# Substitutions in a minibinder against a MerR family regulator

A tryptophan, set among leucines and isoleucines on a helix, marks the binding site on the target, a MerR family copper efflux transcriptional regulator from Steroidobacteraceae. The starting 93-residue minibinder met it with two helices and a loop. All structures and outcomes here were computed, with designs judged at their predicted interface, and none was measured.

Target: MHGLSIGRLAKLANVSTDTIRFYEKAGLLAPPVRRPSGFREYSLIDLKRLKFIRCGRFLGFSLEEIGELLMLKGGLPAGSVVRQRLQVIDRMIEELTRWRRSLIDFLEIPATGEPGGHSILDCFTDESTDAAAVAFLTRSSQESQRDCHGQL

Starting design: NEMVEKMLRVLELIKEVIRLFERLARKYARAARNTGDGGRRRYSEAVVRLARRLIRGLERVFDDLRDRYMEFARDSADSESLMRRFERRVLRR

Backbone model:
């Protein structure tokens, strides 16, 4: 397909045209080529970039991290970094499921009669949370916070 | 689709775990008030402090992931469908 209008790009990427303009302003999409008429023209490369940006934002990458990933040699970045972040989500599900099960078990025991096995303080340490996995999913907001207020 | 489903699952689980830690904190706060044993009191108070710390951490994760879900849904052409899935899976008890 030759050139895409902003409306066609938005439809193909399942986003609003305002979202496209936002990412252009943020420098995550290249400035569009202009047709002789003056209208913006986008390519299939722009479509792939836009889909990558949406996925990365959803997975918790900061705008800066996404920009860096998009600048990697070879044009579009390899999917391995995104796949690693999806595996972190899977680990979160596993850990939270374990916590839920343990909490239910502890809630059934009288507070005065805990068995001599594992105590509550032993079962729920920072190490049992897999804090690194949780931090990966939540830290992008902190790295971009100073510029997210009103800057586009 | 699969990514959206996994995020909804995480949000759902975080909410359930928070509620369980809240119940645990209430249980052990009562135990701390009702015991005459200083050692049992200190243990129960430590459990309450741990539960409250973990609740605060989970609430921050929940809020961040919720905000990412809402941004994704708002940017999507099927925004209403994504919002209804969130309401059904995460806001329902």
């Amino acid at each position: 397909m030759h050139g895409l209008s902003i409306g066609r790009l938005a439809k193909l990427a399942n986003v609003s045209t305002d979202t496209i303009r936002f990412y252009e302003k943020a420098g995550l999409l290249a400035p569009p080529v202009r047709r002789p008429s003056g209208f913006r023209e986008y390519s299939l490369i722009d479509l792939k970039r836009l889909k990558f940006i949406r996925c990365g934002r959803f997975l918790g990458f900061s705008l800066e991290e996404i920009g860096e990933l998009l600048m990697l040699k070879g044009g579009l970045p390899a999917g391995s970094v995104v796949r690693q972040r999806l595996q972190v989500i899977d680990r979160m599900i596993e850990e939270l499921t374990r916590w839920r099960r343990s909490l239910i078990d502890f809630l059934e025991i009288p507070a005065t009669g805990e068995p001599g096995g594992h105590s509550i303080l032993d079962c729920f340490t920072d190490e049992s949370t897999d804090a690194a996995a949780v931090a990966f999913l939540t830290r992008s907001s902190q790295e971009s916070q100073r510029d997210c207020h009103g800057q586009l | 689709n699969e990514m959206v489903e996994k995020m909804l699952r995480v949000l759902e689980l975080i909410k359930e775990v928070i509620r369980l830690f809240e119940r645990l904190a209430r249980k052990y706060a009562r135990a701390a008030r009702n015991t005459g044993d200083g050692g049992r009191r200190r243990y129960s108070e430590a459990v309450v402090r741990l539960a409250r710390r973990l609740i605060r951490g989970l609430e921050r994760v929940f809020d961040d992931l919720r905000d990412r879900y809402m941004e994704f849904a708002r940017d999507s052409a099927d925004s209403e469908s994504l919002m209804r899935r969130f309401e059904r899976r995460v806001l329902r008890r």

Each mutant was built on, and compared with, the best design so far, called the baseline. Substituted residues are the binder's, and the residues they contact are the target's.

## 1. V17M, L20I, Y28W, D64S

In the first helix, V17 and L20 covered the target's L96–L107 stretch and Y28 met A111 and I120; second-helix D64 grazed L137. The mutant ranked far lower. M17 traded L96 for L103, I20 kept its partners, W28 lost I120 and S64 had no steady contact. The new shapes may have fitted this hydrophobic surface poorly.

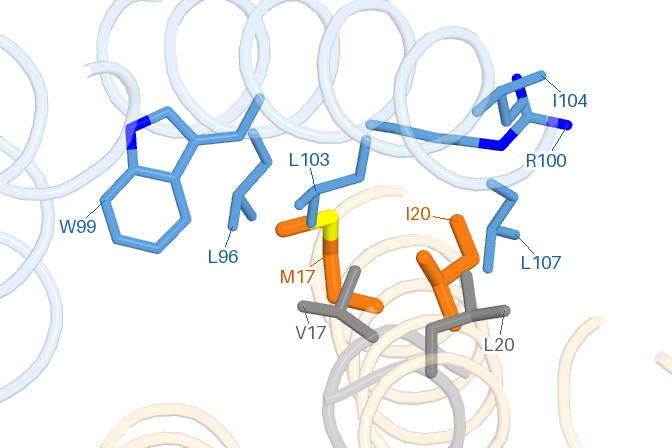
L20I and V17M near target L96, W99, R100 and L103, with old side chains gray, new ones orange and target residues blue. Each close-up shows one of several predicted models, with close polar atoms joined by dashes; the text follows the consensus of the predictions, so the two can differ.

## 2. K6P, L13H, F21R, L65P

K6 formed a salt bridge with target D90, L13 lay against I93 and L96, F21 against W99, L103 and F124, and L65 against L137. The calculation strongly disfavored this mutant and could not place it reliably. Prolines in both helices and a charge in a nonpolar patch were plausible causes.

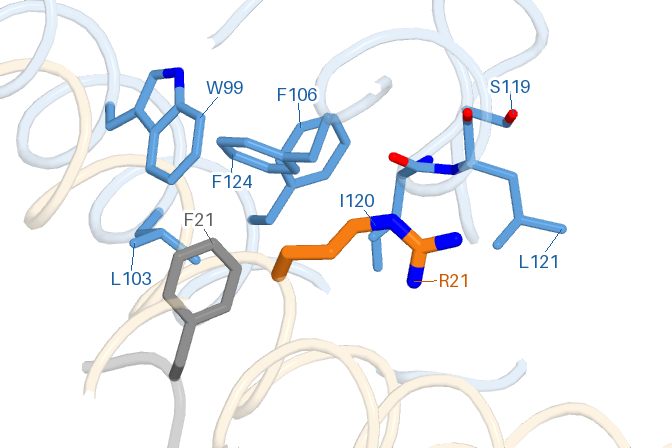
F21R, laid onto the baseline's pose, near target W99, L103 and F124.

## 3. L20V, R23A, Y28V, D78N

L20 touched target R100, L103, I104 and L107, R23 touched L107, Y28 met A111 and I120, and loop residue D78 hydrogen-bonded to N14. A steep drop in rank followed. A23 and N78 kept their contacts, but V20 lost R100 and L107, and V28 had no stable partner. Valine was probably too short.

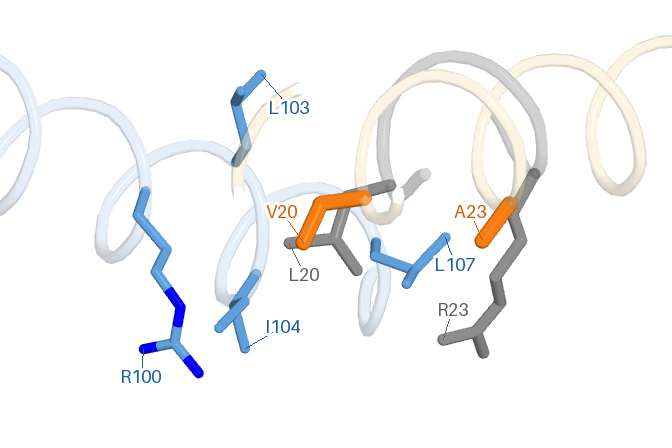
L20V and R23A beside target R100, L103, I104 and L107.

## 4. E16R, L54F

E16 paired with target R100, and second-helix L54 rested on F124. The rank barely moved. R16 faced a like charge, while F54 added W99 as binder F21 lost it, so gains and losses may have cancelled.

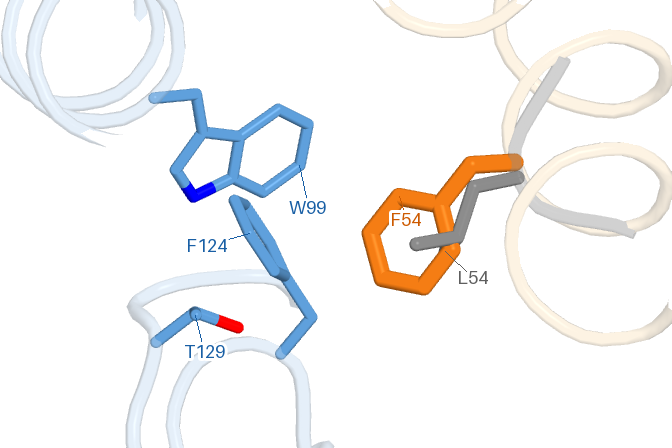
L54F with target W99, F124 and T129.

## 5. M3F, D64W

M3 touched target C55, F58 and L59, while D64 skimmed L137 and T138. The calculation had no clear preference. F3 exchanged L59 for L86, and W64 took over G60 and L137 from binder R68, apparently redistributing the packing without improving it.

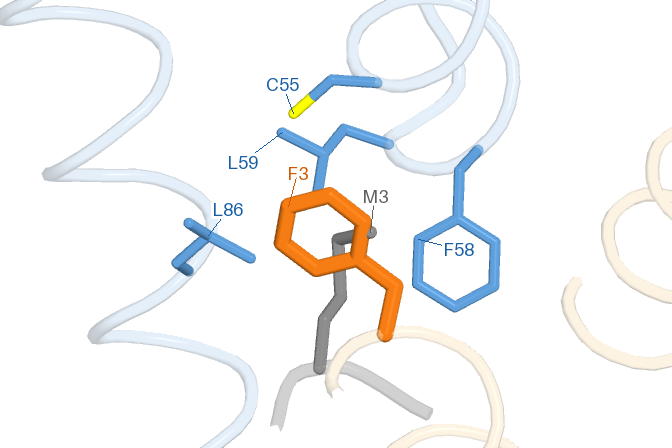
M3F among target C55, F58, L59 and L86.

## 6. K6V, L58I, D64N, R68Y

K6 bridged to target D90, L58 met W99, D64 was peripheral, and R68 hydrogen-bonded to the L59 and L137 backbone. The mutant ranked far below the baseline. No dependable pose emerged, leaving no contacts to explain why.

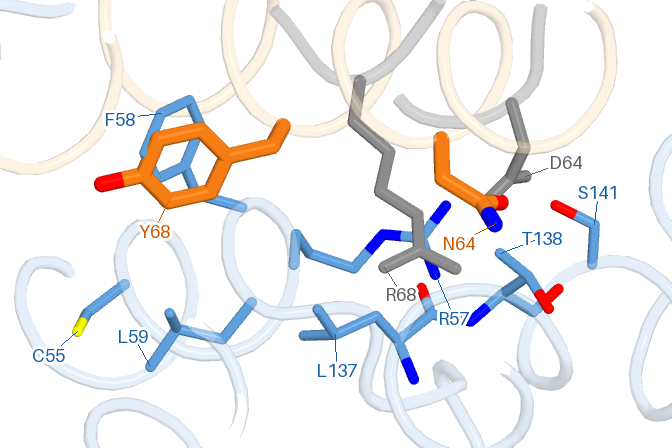
R68Y and D64N, laid onto the baseline's pose, near target F58, L59, L137 and T138.

## 7. R68N, D75E

R68 held the target backbone, whereas D75, late in the second helix, only brushed T19, Y23, R54 and their neighbors. The mutant ranked about level. E75 formed salt bridges with target R54 and R57 and a hydrogen bond with Y23. N68 gave up its backbone bonds, perhaps offsetting that gain.

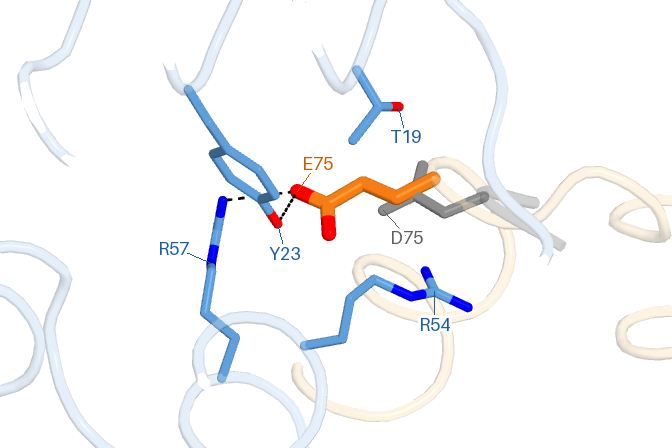
D75E with target T19, Y23, R54 and R57.

## 8. M7Q, E71F

M7 lay on target F58, and E71 paired with target R57. Neither mutant nor baseline was favored. Q7 still touched F58 and F71 leaned on R57, so packing may have compensated for the lost salt bridge.

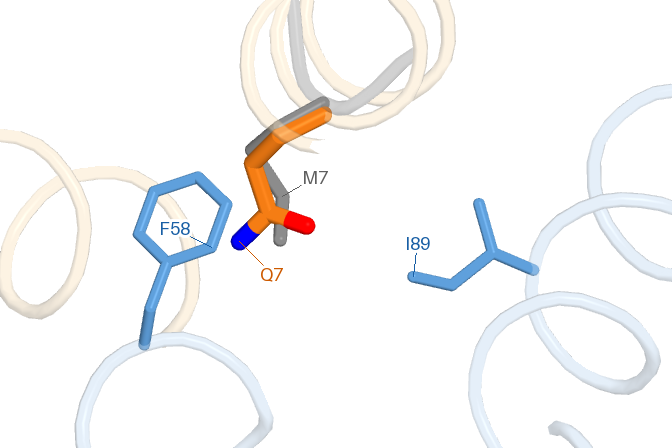
M7Q near target F58 and I89.

## 9. M3D, V4D, K27G, D78Y

M3 and, faintly, V4 touched target F58; K27 hydrogen-bonded to the backbone of F106, L107 and I109; D78 bonded to N14. The ranking was essentially unchanged. D3 and G27 largely let go and Y78 rested on N14. New salt bridges, from D4 to target R54 and from binder R40 to target E114, may have made up the difference.

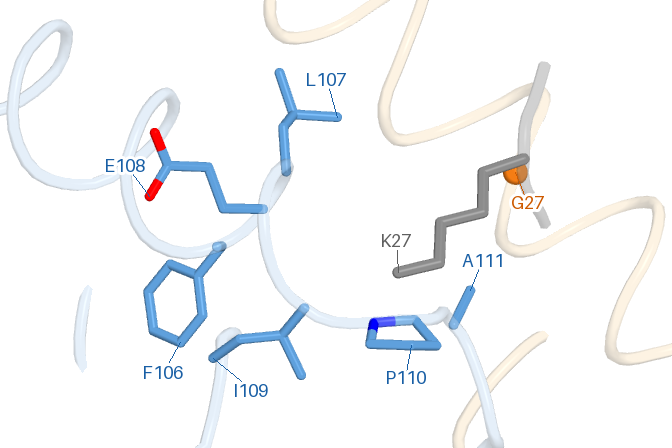
K27G beside target F106 through A111.

## 10. D75E, A77L

D75 lay loosely near target R54, and loop residue A77 held N14 through backbone hydrogen bonds. This mutant ranked higher and became the baseline. E75 again engaged Y23, R54 and R57, while L77 kept the N14 bonds and added V15. Glutamate's longer reach and leucine's larger surface could both have helped; neither was tested alone.

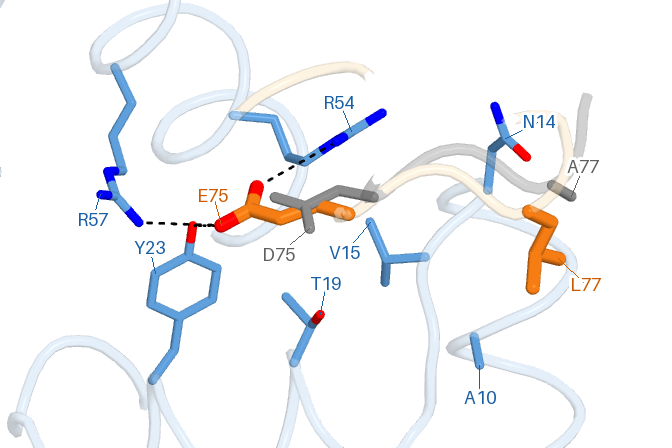
D75E and A77L with target N14, V15, Y23, R54 and R57.

## 11. R40E, F72Y

In the second helix, R40 bonded to the target's A111 backbone, and F72 lay against R54 and F58. The calculation found little difference. E40 disengaged and Y72 preserved the ring's contacts, suggesting that the R40 bond was dispensable.

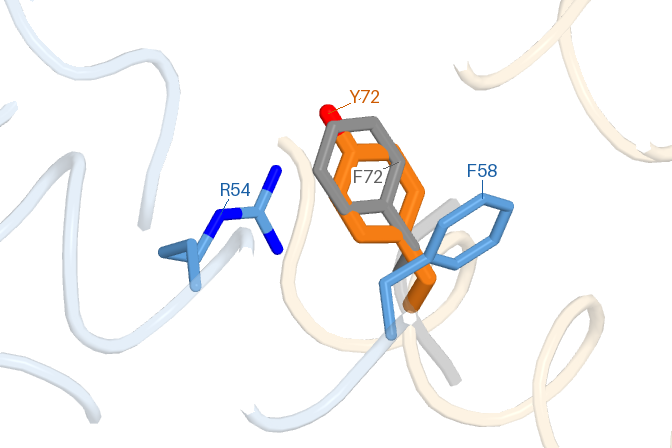
F72Y against target R54 and F58.

## 12. R68D, L77A

R68 bonded to the target's L59 backbone, and L77 covered N14 and V15. The mutant was disfavored. D68 only grazed G60, and A77 kept both partners but lost a hydrogen bond to N14. Either loosening could have been responsible.

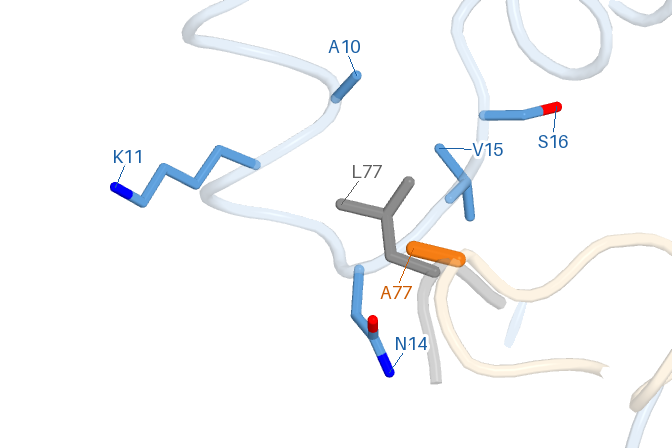
L77A near target N14, V15 and S16.

## 13. K6M, Y43A

K6 touched target I89, D90 and I93, and second-helix Y43 engaged E114 and S119–L121. The rank held roughly steady. M6 kept only I89 and A43 made no lasting contact; the contacts did not explain why this cost so little.

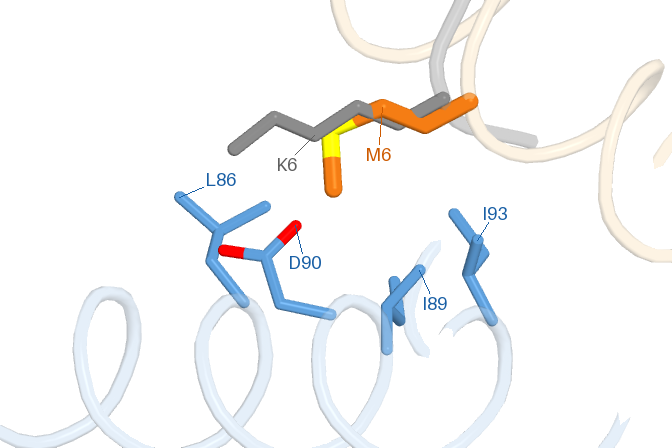
K6M with target L86, I89, D90 and I93.

## 14. M7F, L13V, L24M, R60Q

M7 met target F58, L13 met I93 and L96, L24 met L107 and I120, and R60 skimmed T138. The mutant ranked lower. F7 added I89, M24 added L103 and F106, and Q60 stayed marginal. V13 lost I93, as did binder K6, so thinner coverage there may have outweighed the additions.

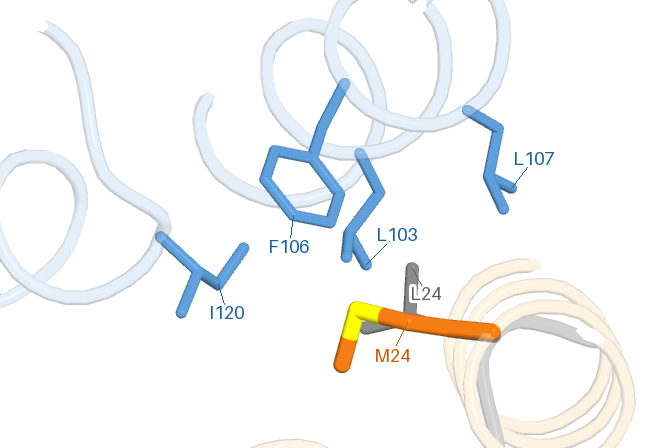
L24M among target L103, F106, L107 and I120.

## 15. L20E, F21K

L20 and F21 together covered target W99, R100, L103, I104, L107 and F124. The calculation disfavored the pair. E20 lost R100 and L107, and K21 lost W99. Charged groups probably suited this largely nonpolar surface poorly.

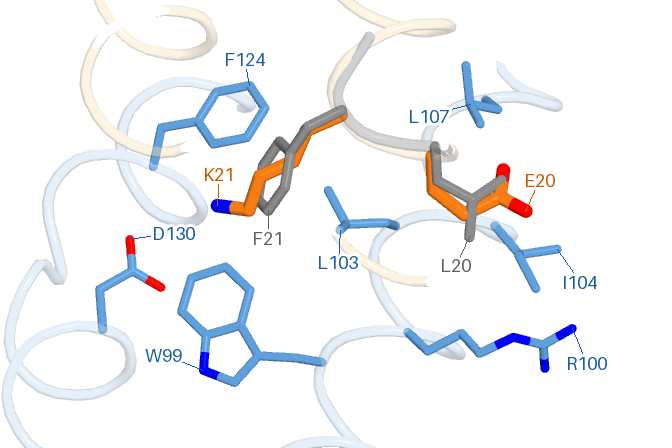
L20E and F21K near target W99, R100, L103, L107 and F124.

## 16. V10L, G57R, R68N, F72Y

V10 touched target M92 and I93, G57 lay near L137, R68 bonded to the L59 backbone, and F72 met R54 and F58. The mutant was favored and replaced the baseline. L10 reached I89 as well, and binder R57 formed a salt bridge with target D126; N68 loosened and Y72 kept its partners. The added packing and charge pair were the likeliest contributors, though neither was isolated.

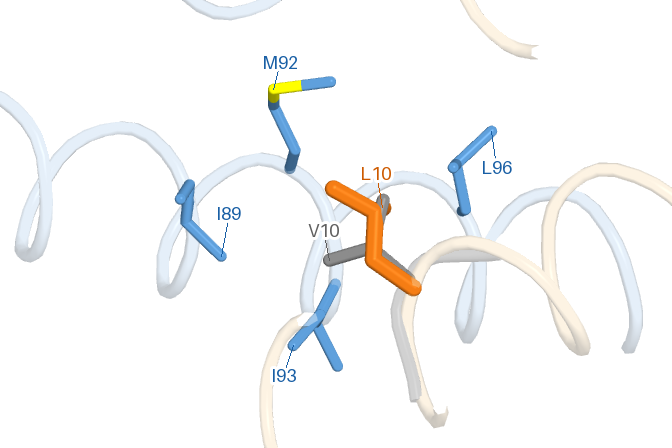
V10L with target I89, M92, I93 and L96.

## The resulting design

Mutant 16 was the best overall, carrying V10L, G57R, R68N, F72Y, D75E and A77L. It ranked far higher than the start, with a confidently predicted interface.

Final design: NEMVEKMLRLLELIKEVIRLFERLARKYARAARNTGDGGRRRYSEAVVRLARRLIRRLERVFDDLRDNYMEYARESLDSESLMRRFERRVLRR

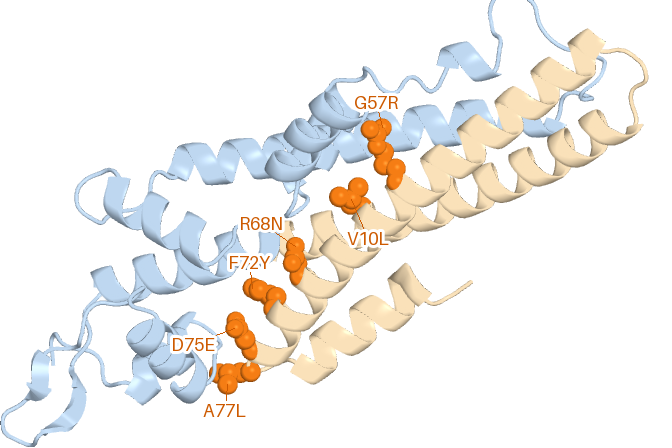
The final complex, with the target pale blue, the binder pale orange and side chains that differ from the start as orange spheres.

## What the target wants

The predictions favored a hydrophobic first helix along target I89–L107 and I120: leucines at binder positions 10, 13, 20 and 24, valine at 17, and aromatic rings at 21 and 28. Around this core, the favored designs placed glutamate at binder 75 toward target R54 and R57, arginine at 57 toward target D126, an aromatic at 72 against F58, and leucine at 77 beside N14 and V15. Binder positions 3, 16, 27, 40, 43 and 71 appeared tolerant.

Disfavored mutants carried helical prolines, charges at binder 20 or 21, or shorter or β-branched side chains at 13, 20 or 28. Because substitutions always came in groups, these position-level preferences remain inferences from the predictions.